The target is a TfoX N-terminal domain-containing protein from Gammaproteobacteria, and the sequence used here may be a single domain of it.

Target sequence: MRVKSSLVIYVSEQLGFLGRISNRAIFGGVGIFCEERLLGIVFEEVLYLHTDKINIADYESRGMPQFKPYPNAFDLTTDHHRVPVEVVQDPEQLKSWGQRSLTASIESARAKQLAGIERVRHLKRKRKKKTPHRG

The binder is a helical minibinder of 76 residues, starting as: SKREEFAREIKRMEREARELKKVADEEVRKKIDILLSFLNSLEWLLYRISVERMEKLVKQAEEALNRAIEEHKRKQ

Folding the sequences together gives this model.
């Protein structure tokens, strides 16, 4: 079935201010991507958002569990935690938590890339994958 | 690169899982189907999450495949 759930539609609309939002099936649920970066997952009508050391404290302090898509088959987890239901239901809170997840994701990736990529960029032309062709 | 290494490992595990599926019983086949779905998700995410995260997920998938293989062998 390719009919999107109302939760997927709602979350995608609320988080649209962050950038271009797209959805894809992932981990048995629906991945919410912002500018091709996995921001969250909707699984069985529950929203999970990206977490890492930068933003996980707010989730853990509320006892929010980590995403585990196949608990009965094998022990697989990802770096996403359940968003409290009161946050999901309040558009302003949802936007705030979504922005924090996106910011954390970008800063974590940038820190790791900076250690490696900046050395490469100083050796090479720079330009990302979008190097224009001159005709 | 590290991501190209992960891509090769994902493809290897997909091949091994599909070969096991040909000979496994229904219980193991169900776990293989879940693993194949998970591996497909990892392939999509290969350049969309950090190397550290991808490494953790690939290791989890490998453990799951190894357990499915062992379960099949024990039933022989």
């Amino acid at each position: 079935m390719r009919v999107k759930s109302s939760l997927v539609i709602y979350v995608s609309e609320q988080l649209g201010f962050l950038g271009r939002i797209s959805n894809r099936a992932i981990f048995g649920g629906v991945g919410i991507f912002c500018e091709e970066r996995l921001l969250g997952i909707v699984f069985e009508e529950v929203l999970y958002l990206h977490t890492d050391k930068i933003n996980i404290a707010d989730y853990e302090s509320r006892g929010m569990p980590q995403f585990k898509p196949y608990p009965n088959a094998f022990d697989l987890t990802t770096d996403h935690h359940r968003v409290p239901v009161e946050v999901v239901q309040d558009p302003e809170q949802l936007k705030s938590w979504g922005q924090r997840s996106l910011t954390a994701s970008i800063e974590s990736a940038r820190a790791k890339q900076l250690a490696g990529i900046e050395r490469v960029r100083h050796l090479k032309r720079k330009r990302k994958k979008k190097t224009p062709h001159r005709g | 690169s590290k991501r190209e290494e992960f891509a090769r490992e994902i493809k290897r595990m997909e091949r091994e899982a599909r070969e096991l599926k040909k000979v496994a019983d229904e219980e193991v086949r169900k776990k293989i189907d879940i693993l194949l779905s998970f591996l497909n998700s990892l392939e999509w995410l290969l350049y969309r999450i950090s190397v550290e995260r991808m490494e953790k997920l690939v290791k989890q998938a490998e453990e799951a495949l190894n357990r499915a293989i062992e379960e099949h062998k024990r039933k022989q």

The target's site is mostly loops, including F27, E36 and the stretch from P69 to D79, with R24, I26, F33 and L38 on strands and K112 on a helix. All structures and binding effects here are computed predictions, not laboratory measurements. Each step is compared with the reference, the best design up to that point.

We begin with K31->L in the binder's helix 2 and A68->L in helix 3. K31 only grazes target A73 and F74, and A68 makes no lasting contact. The variant's predicted affinity is higher than that of the starting design. L31 rests on A73, L68 reaches F74, and binder I49 picks up target L38. Extra nonpolar surface around the aromatic ring plausibly helps, though the credit cannot be divided. Both substitutions enter the reference.

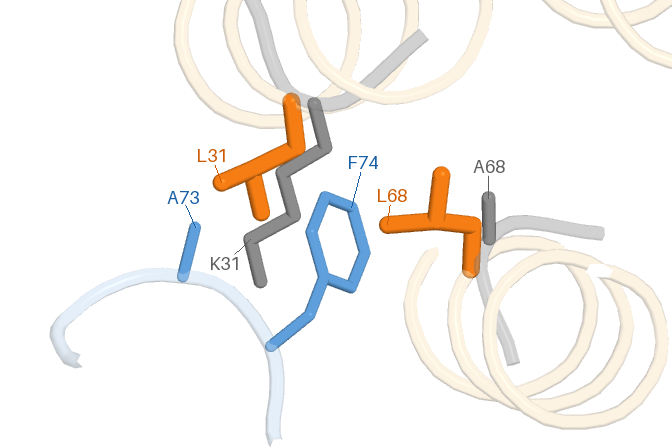
K31->L and A68->L near target A73 and F74, with old side chains gray, new ones orange and target residues blue. Throughout, dashed lines are the polar contacts of just the one model drawn; the text follows the consensus of the predictions, so the two can differ.

Next is L57->F in helix 3, where the leucine lies against target T78. This appears detrimental to predicted binding. The ring keeps T78 and adds target F27, but binder L45 and I49 lose target L38, and binder R48 loses its salt bridge to target E36. The extra bulk may lever the neighboring segment away. L57 stays.

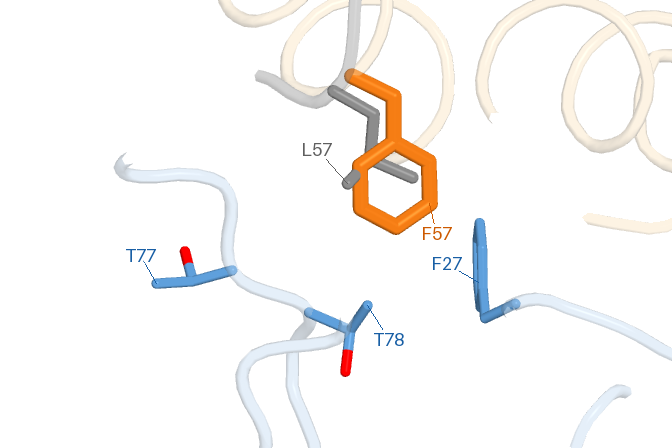
L57->F with target F27, T77 and T78.

E52->D and Q60->A come together in helix 3. E52 forms a salt bridge with target K112, while Q60 lies on target L76 and hydrogen-bonds to the backbone of T77. Introduced into the reference, the pair produces a loss in computed binding and is dropped. D52 keeps the bridge and A60 still touches L76, but the hydrogen bond is gone, as is binder I49's contact with target L38. The missing amide is a suspect, though this step cannot separate the substitutions.

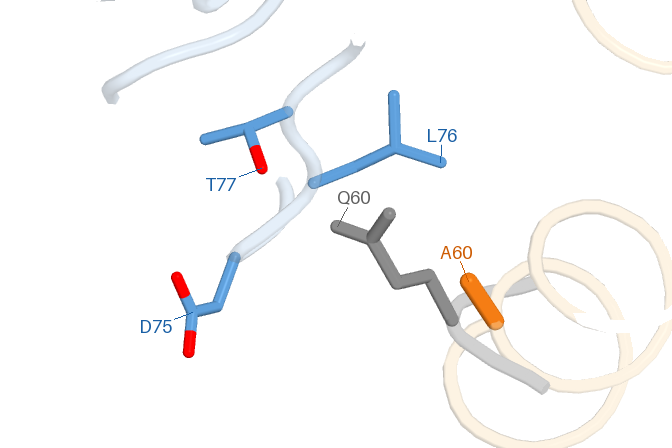
Q60->A with target D75, L76 and T77.

L45->D changes a helix 2 residue nestled among target I26, F27, F33 and L38. With the aspartate present, the binder's hold is expected to loosen greatly, and no reliable complex emerges. A carboxylate in this hydrophobic patch would presumably shed its water with no polar partner to compensate. The leucine is retained.

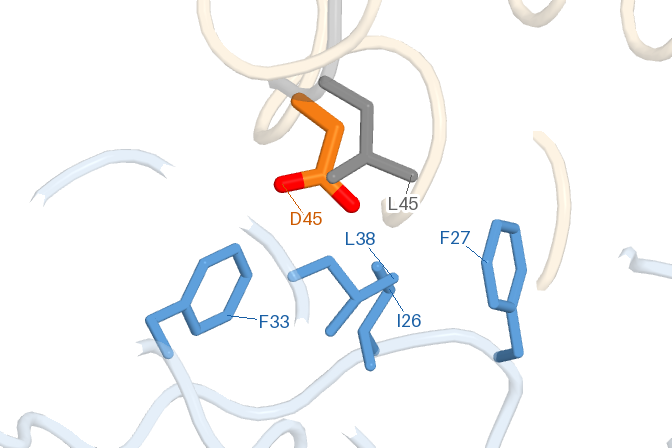
L45->D among target I26, F27, F33 and L38.

In the binder's loop between helices 2 and 3, R48->A removes the arginine paired with target E36. Predicted affinity is far higher than the reference's. A48 sits against target F33, and its backbone hydrogen-bonds to the backbone of target L38. A small side chain probably lets the loop settle onto the strand, which seems worth more than the salt bridge. A48 is carried forward.

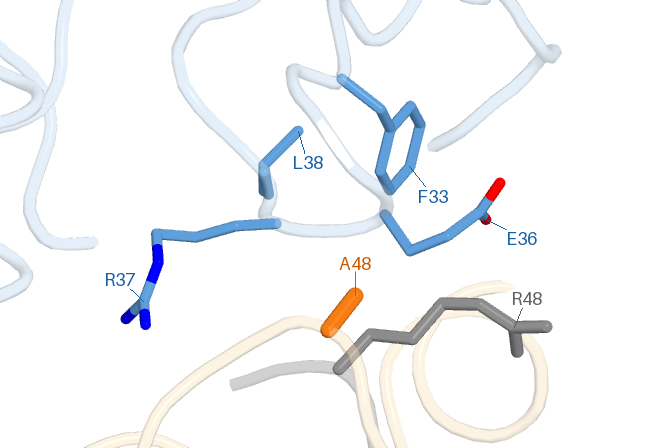
R48->A with target F33, E36, R37 and L38.

I34->K alters a helix 2 residue that touches target Y70, A73 and F74. It appears inconsequential for modelled binding. The lysine keeps only Y70, while binder F38 gains target P69. Perhaps the lysine's aliphatic stem does some packing while its charge stays in water. The reference keeps I34.

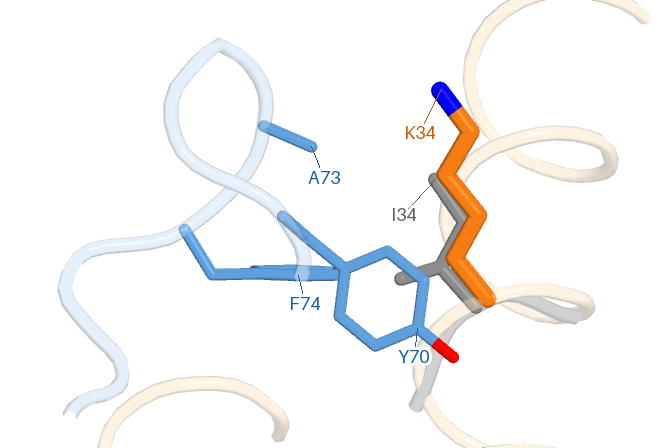
I34->K beside target Y70, A73 and F74.

The next step combines L45->A and A48->I. Binder L45 now contacts target F27, F33 and L38, and A48 has its F33 contact and backbone bond to L38. Together the substitutions produce a large loss in predicted binding, with no trustworthy placement of the binder. Alanine could leave the hydrophobic patch underfilled, and isoleucine could crowd the loop's approach; either or both may be responsible. Neither is kept.

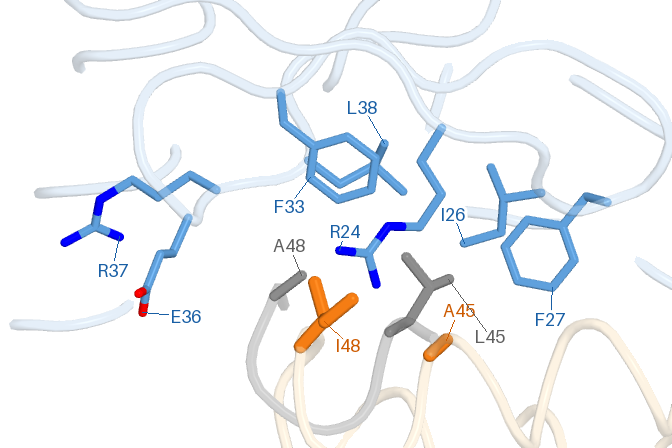
L45->A and A48->I with target R24, I26, F27, F33, E36, R37 and L38.

I49->T acts on the adjacent loop residue, which leans on target L38. With threonine there, the computed hold weakens sharply. T49 finds no stable contact, and binder L57 loses target T78. Threonine is also beta-branched, but shorter and polar, so it likely cannot cover L38 as isoleucine does. I49 remains.

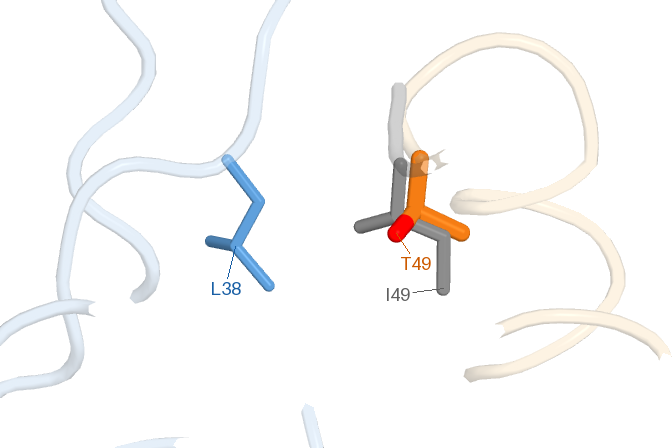
I49->T next to target L38.

K56->V replaces the helix 3 lysine that forms a salt bridge with target D79. The variant's predicted affinity is lower than the reference's. Valine makes no persistent contact, binder L57 leaves target T78, and binder Q60 loses its bond to the target T77 backbone. The charge pair may help hold this stretch of helix against the target loop, and K56 stays.

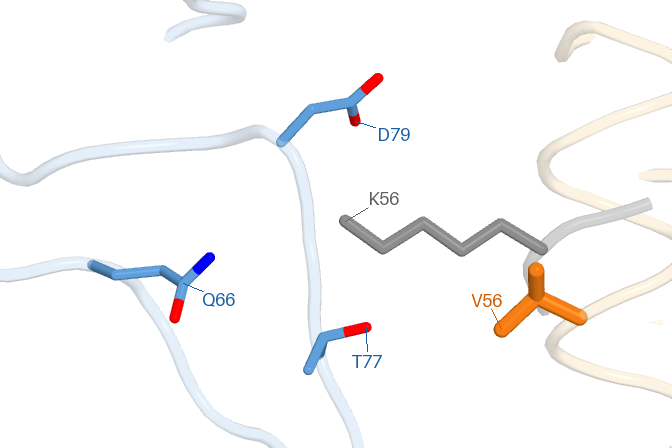
K56->V with target Q66, T77 and D79.

L42->R in helix 2 is paired with L68->I in helix 3; the leucines touch target F27 and F74, respectively. The combination appears strongly detrimental to predicted binding, and no dependable complex is obtained. Forcing a charge against F27 is the more obvious chemical problem, but a beta-branched residue at 68 could also matter, and neither is tested alone. Both leucines remain.

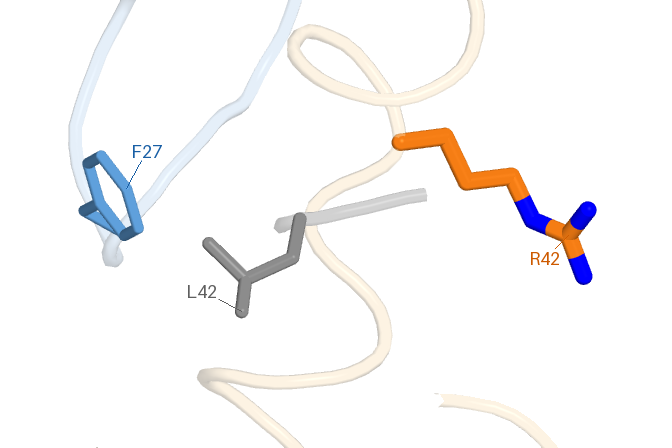
L42->R near target F27, with the variant superimposed on the earlier design's pose.

E52->A shortens the binder glutamate that both lies against target K112 and pairs with its charge. It produces no net change in computed binding. The alanine only brushes K112, so the salt bridge seems to contribute little, perhaps because water competes well for both partners. The reference is unchanged.

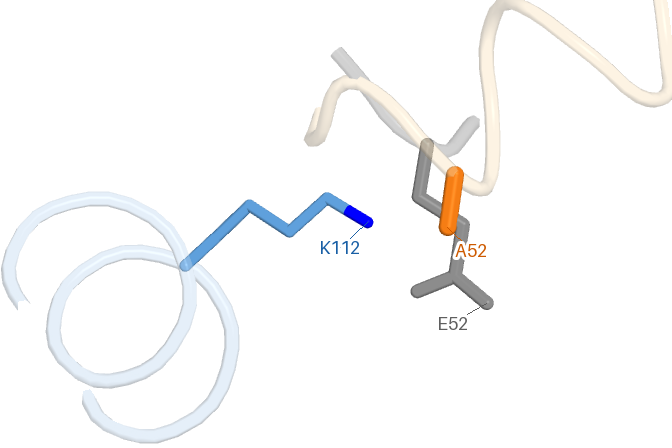
E52->A opposite target K112.

S37->V in helix 2 comes with I49->W in the loop. S37 hydrogen-bonds to target Y70, and I49 contacts target L38. With both present, the hold is expected to loosen greatly. V37 touches target F27, and W49 spreads over F27, L38 and T78. Binder L45 gains target I26, and binder Q60 and R67 gain bonds to the target backbone. However, binder F38 loses Y70, and A48 loses both F33 and its backbone bond to L38. The indole may displace the loop, although the missing serine hydroxyl could also count. The pair is discarded.

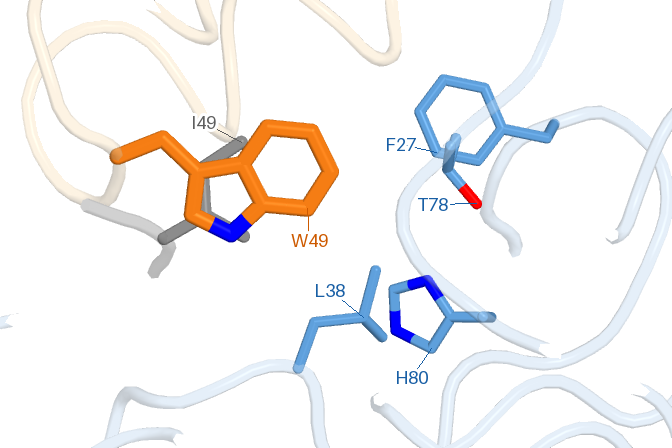
I49->W with target F27, L38, T78 and H80.

E52->D now comes alone, at the binder glutamate facing target K112. Predicted affinity is about the same as the reference's, which keeps E52. Aspartate preserves both the packing and the salt bridge. This points to Q60->A as the likelier cause of the earlier paired loss, though the reference has changed since then.

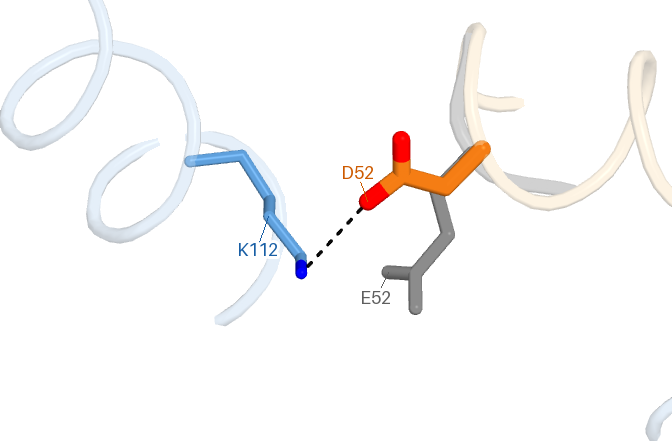
E52->D opposite target K112.

R53->S changes a well-connected helix 3 residue: the arginine lies against target H50 and D79, hydrogen-bonds to H50 and the T51 backbone, and forms a salt bridge with D79. The substitution appears beneficial to modelled binding. Serine makes just a hydrogen bond to D79, while binder L45 regains target I26. The contacts alone do not explain the gain; a short side chain may allow closer seating, or cost less to immobilize. S53 joins the reference.

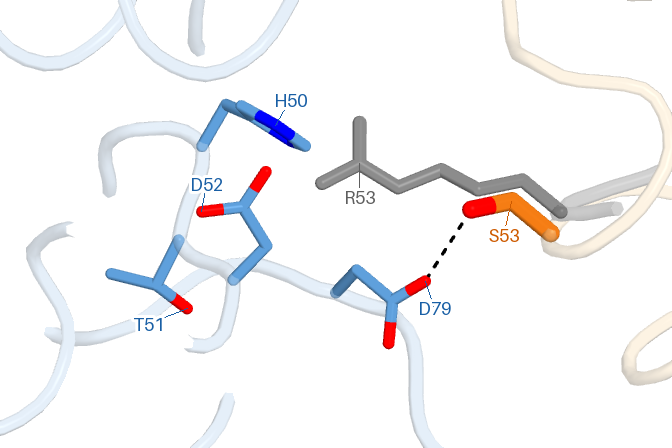
R53->S with target H50, T51, D52 and D79.

W44->F reduces the helix 2 aromatic that rests on target R24. Introduced into the reference, it leaves predicted binding essentially unchanged. Phenylalanine keeps R24 and also touches target I26, suggesting that the smaller ring is sufficient here. W44 is retained.

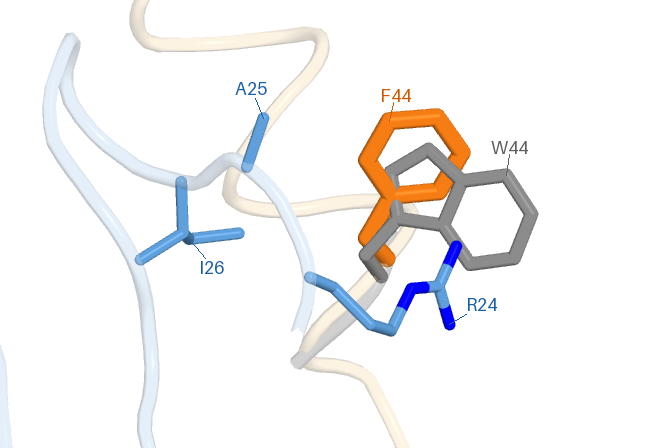
W44->F with target R24, A25 and I26.

L31->M is combined with E52->A. Binder L31 touches target A73, and E52 has its packing and salt bridge with target K112. With these substitutions, the computed hold stays about as it was. M31 reaches both A73 and F74, while A52 has no lasting contact. Since E52->A alone was neutral, methionine is probably a fair equivalent of leucine here. Neither is adopted.

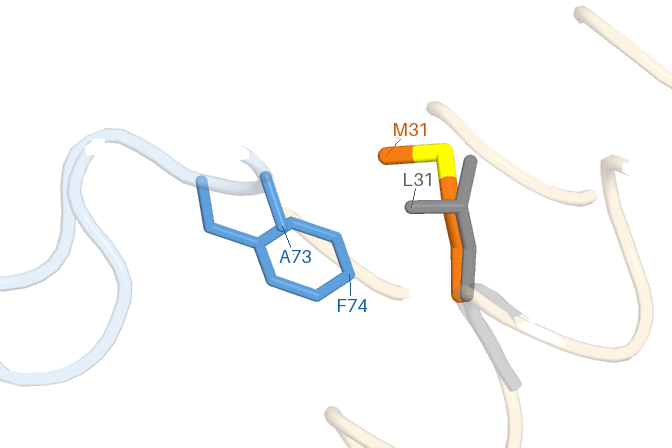
L31->M beside target A73 and F74.

The best design overall carries K31->L, R48->A, R53->S and A68->L. It is predicted to bind far better than the starting design, with a confidently modelled interface.

Final sequence: SKREEFAREIKRMEREARELKKVADEEVRKLIDILLSFLNSLEWLLYAISVESMEKLVKQAEEALNRLIEEHKRKQ

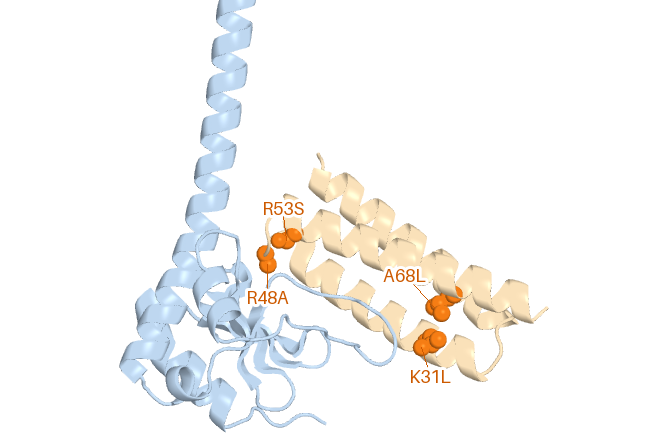
The final complex, with the target pale blue, the binder pale orange and side chains that differ from the start as orange spheres.

For this target, the predictions favor a hydrophobic center. Binder L45 covers target I26, F27, F33 and L38, supported by F38, S41 and L42 around F27, and S41 also bonds to that residue's backbone. The binder's loop does best with alanine at 48, where its backbone can pair with target L38, and isoleucine at 49. Around target A73 and F74, leucines at binder 31 and 68 are favored as a pair, alongside I34, L35 and A64. Along target L76 to D79, helix 3 does best with serine at 53, lysine at 56, leucine at 57 and probably glutamine at 60. There is latitude for lysine at binder 34, phenylalanine at 44, methionine at 31, and aspartate or alanine at 52.

The predictions argue against a charge at binder 45 and possibly 42, a small polar residue at 49, and added bulk at 57 and perhaps at 48 and 49. Salt bridges need judging individually: the one from binder K56 appears useful, the one from E52 is dispensable, and both arginines, at 48 and 53, are better replaced by small residues that may let the binder sit closer.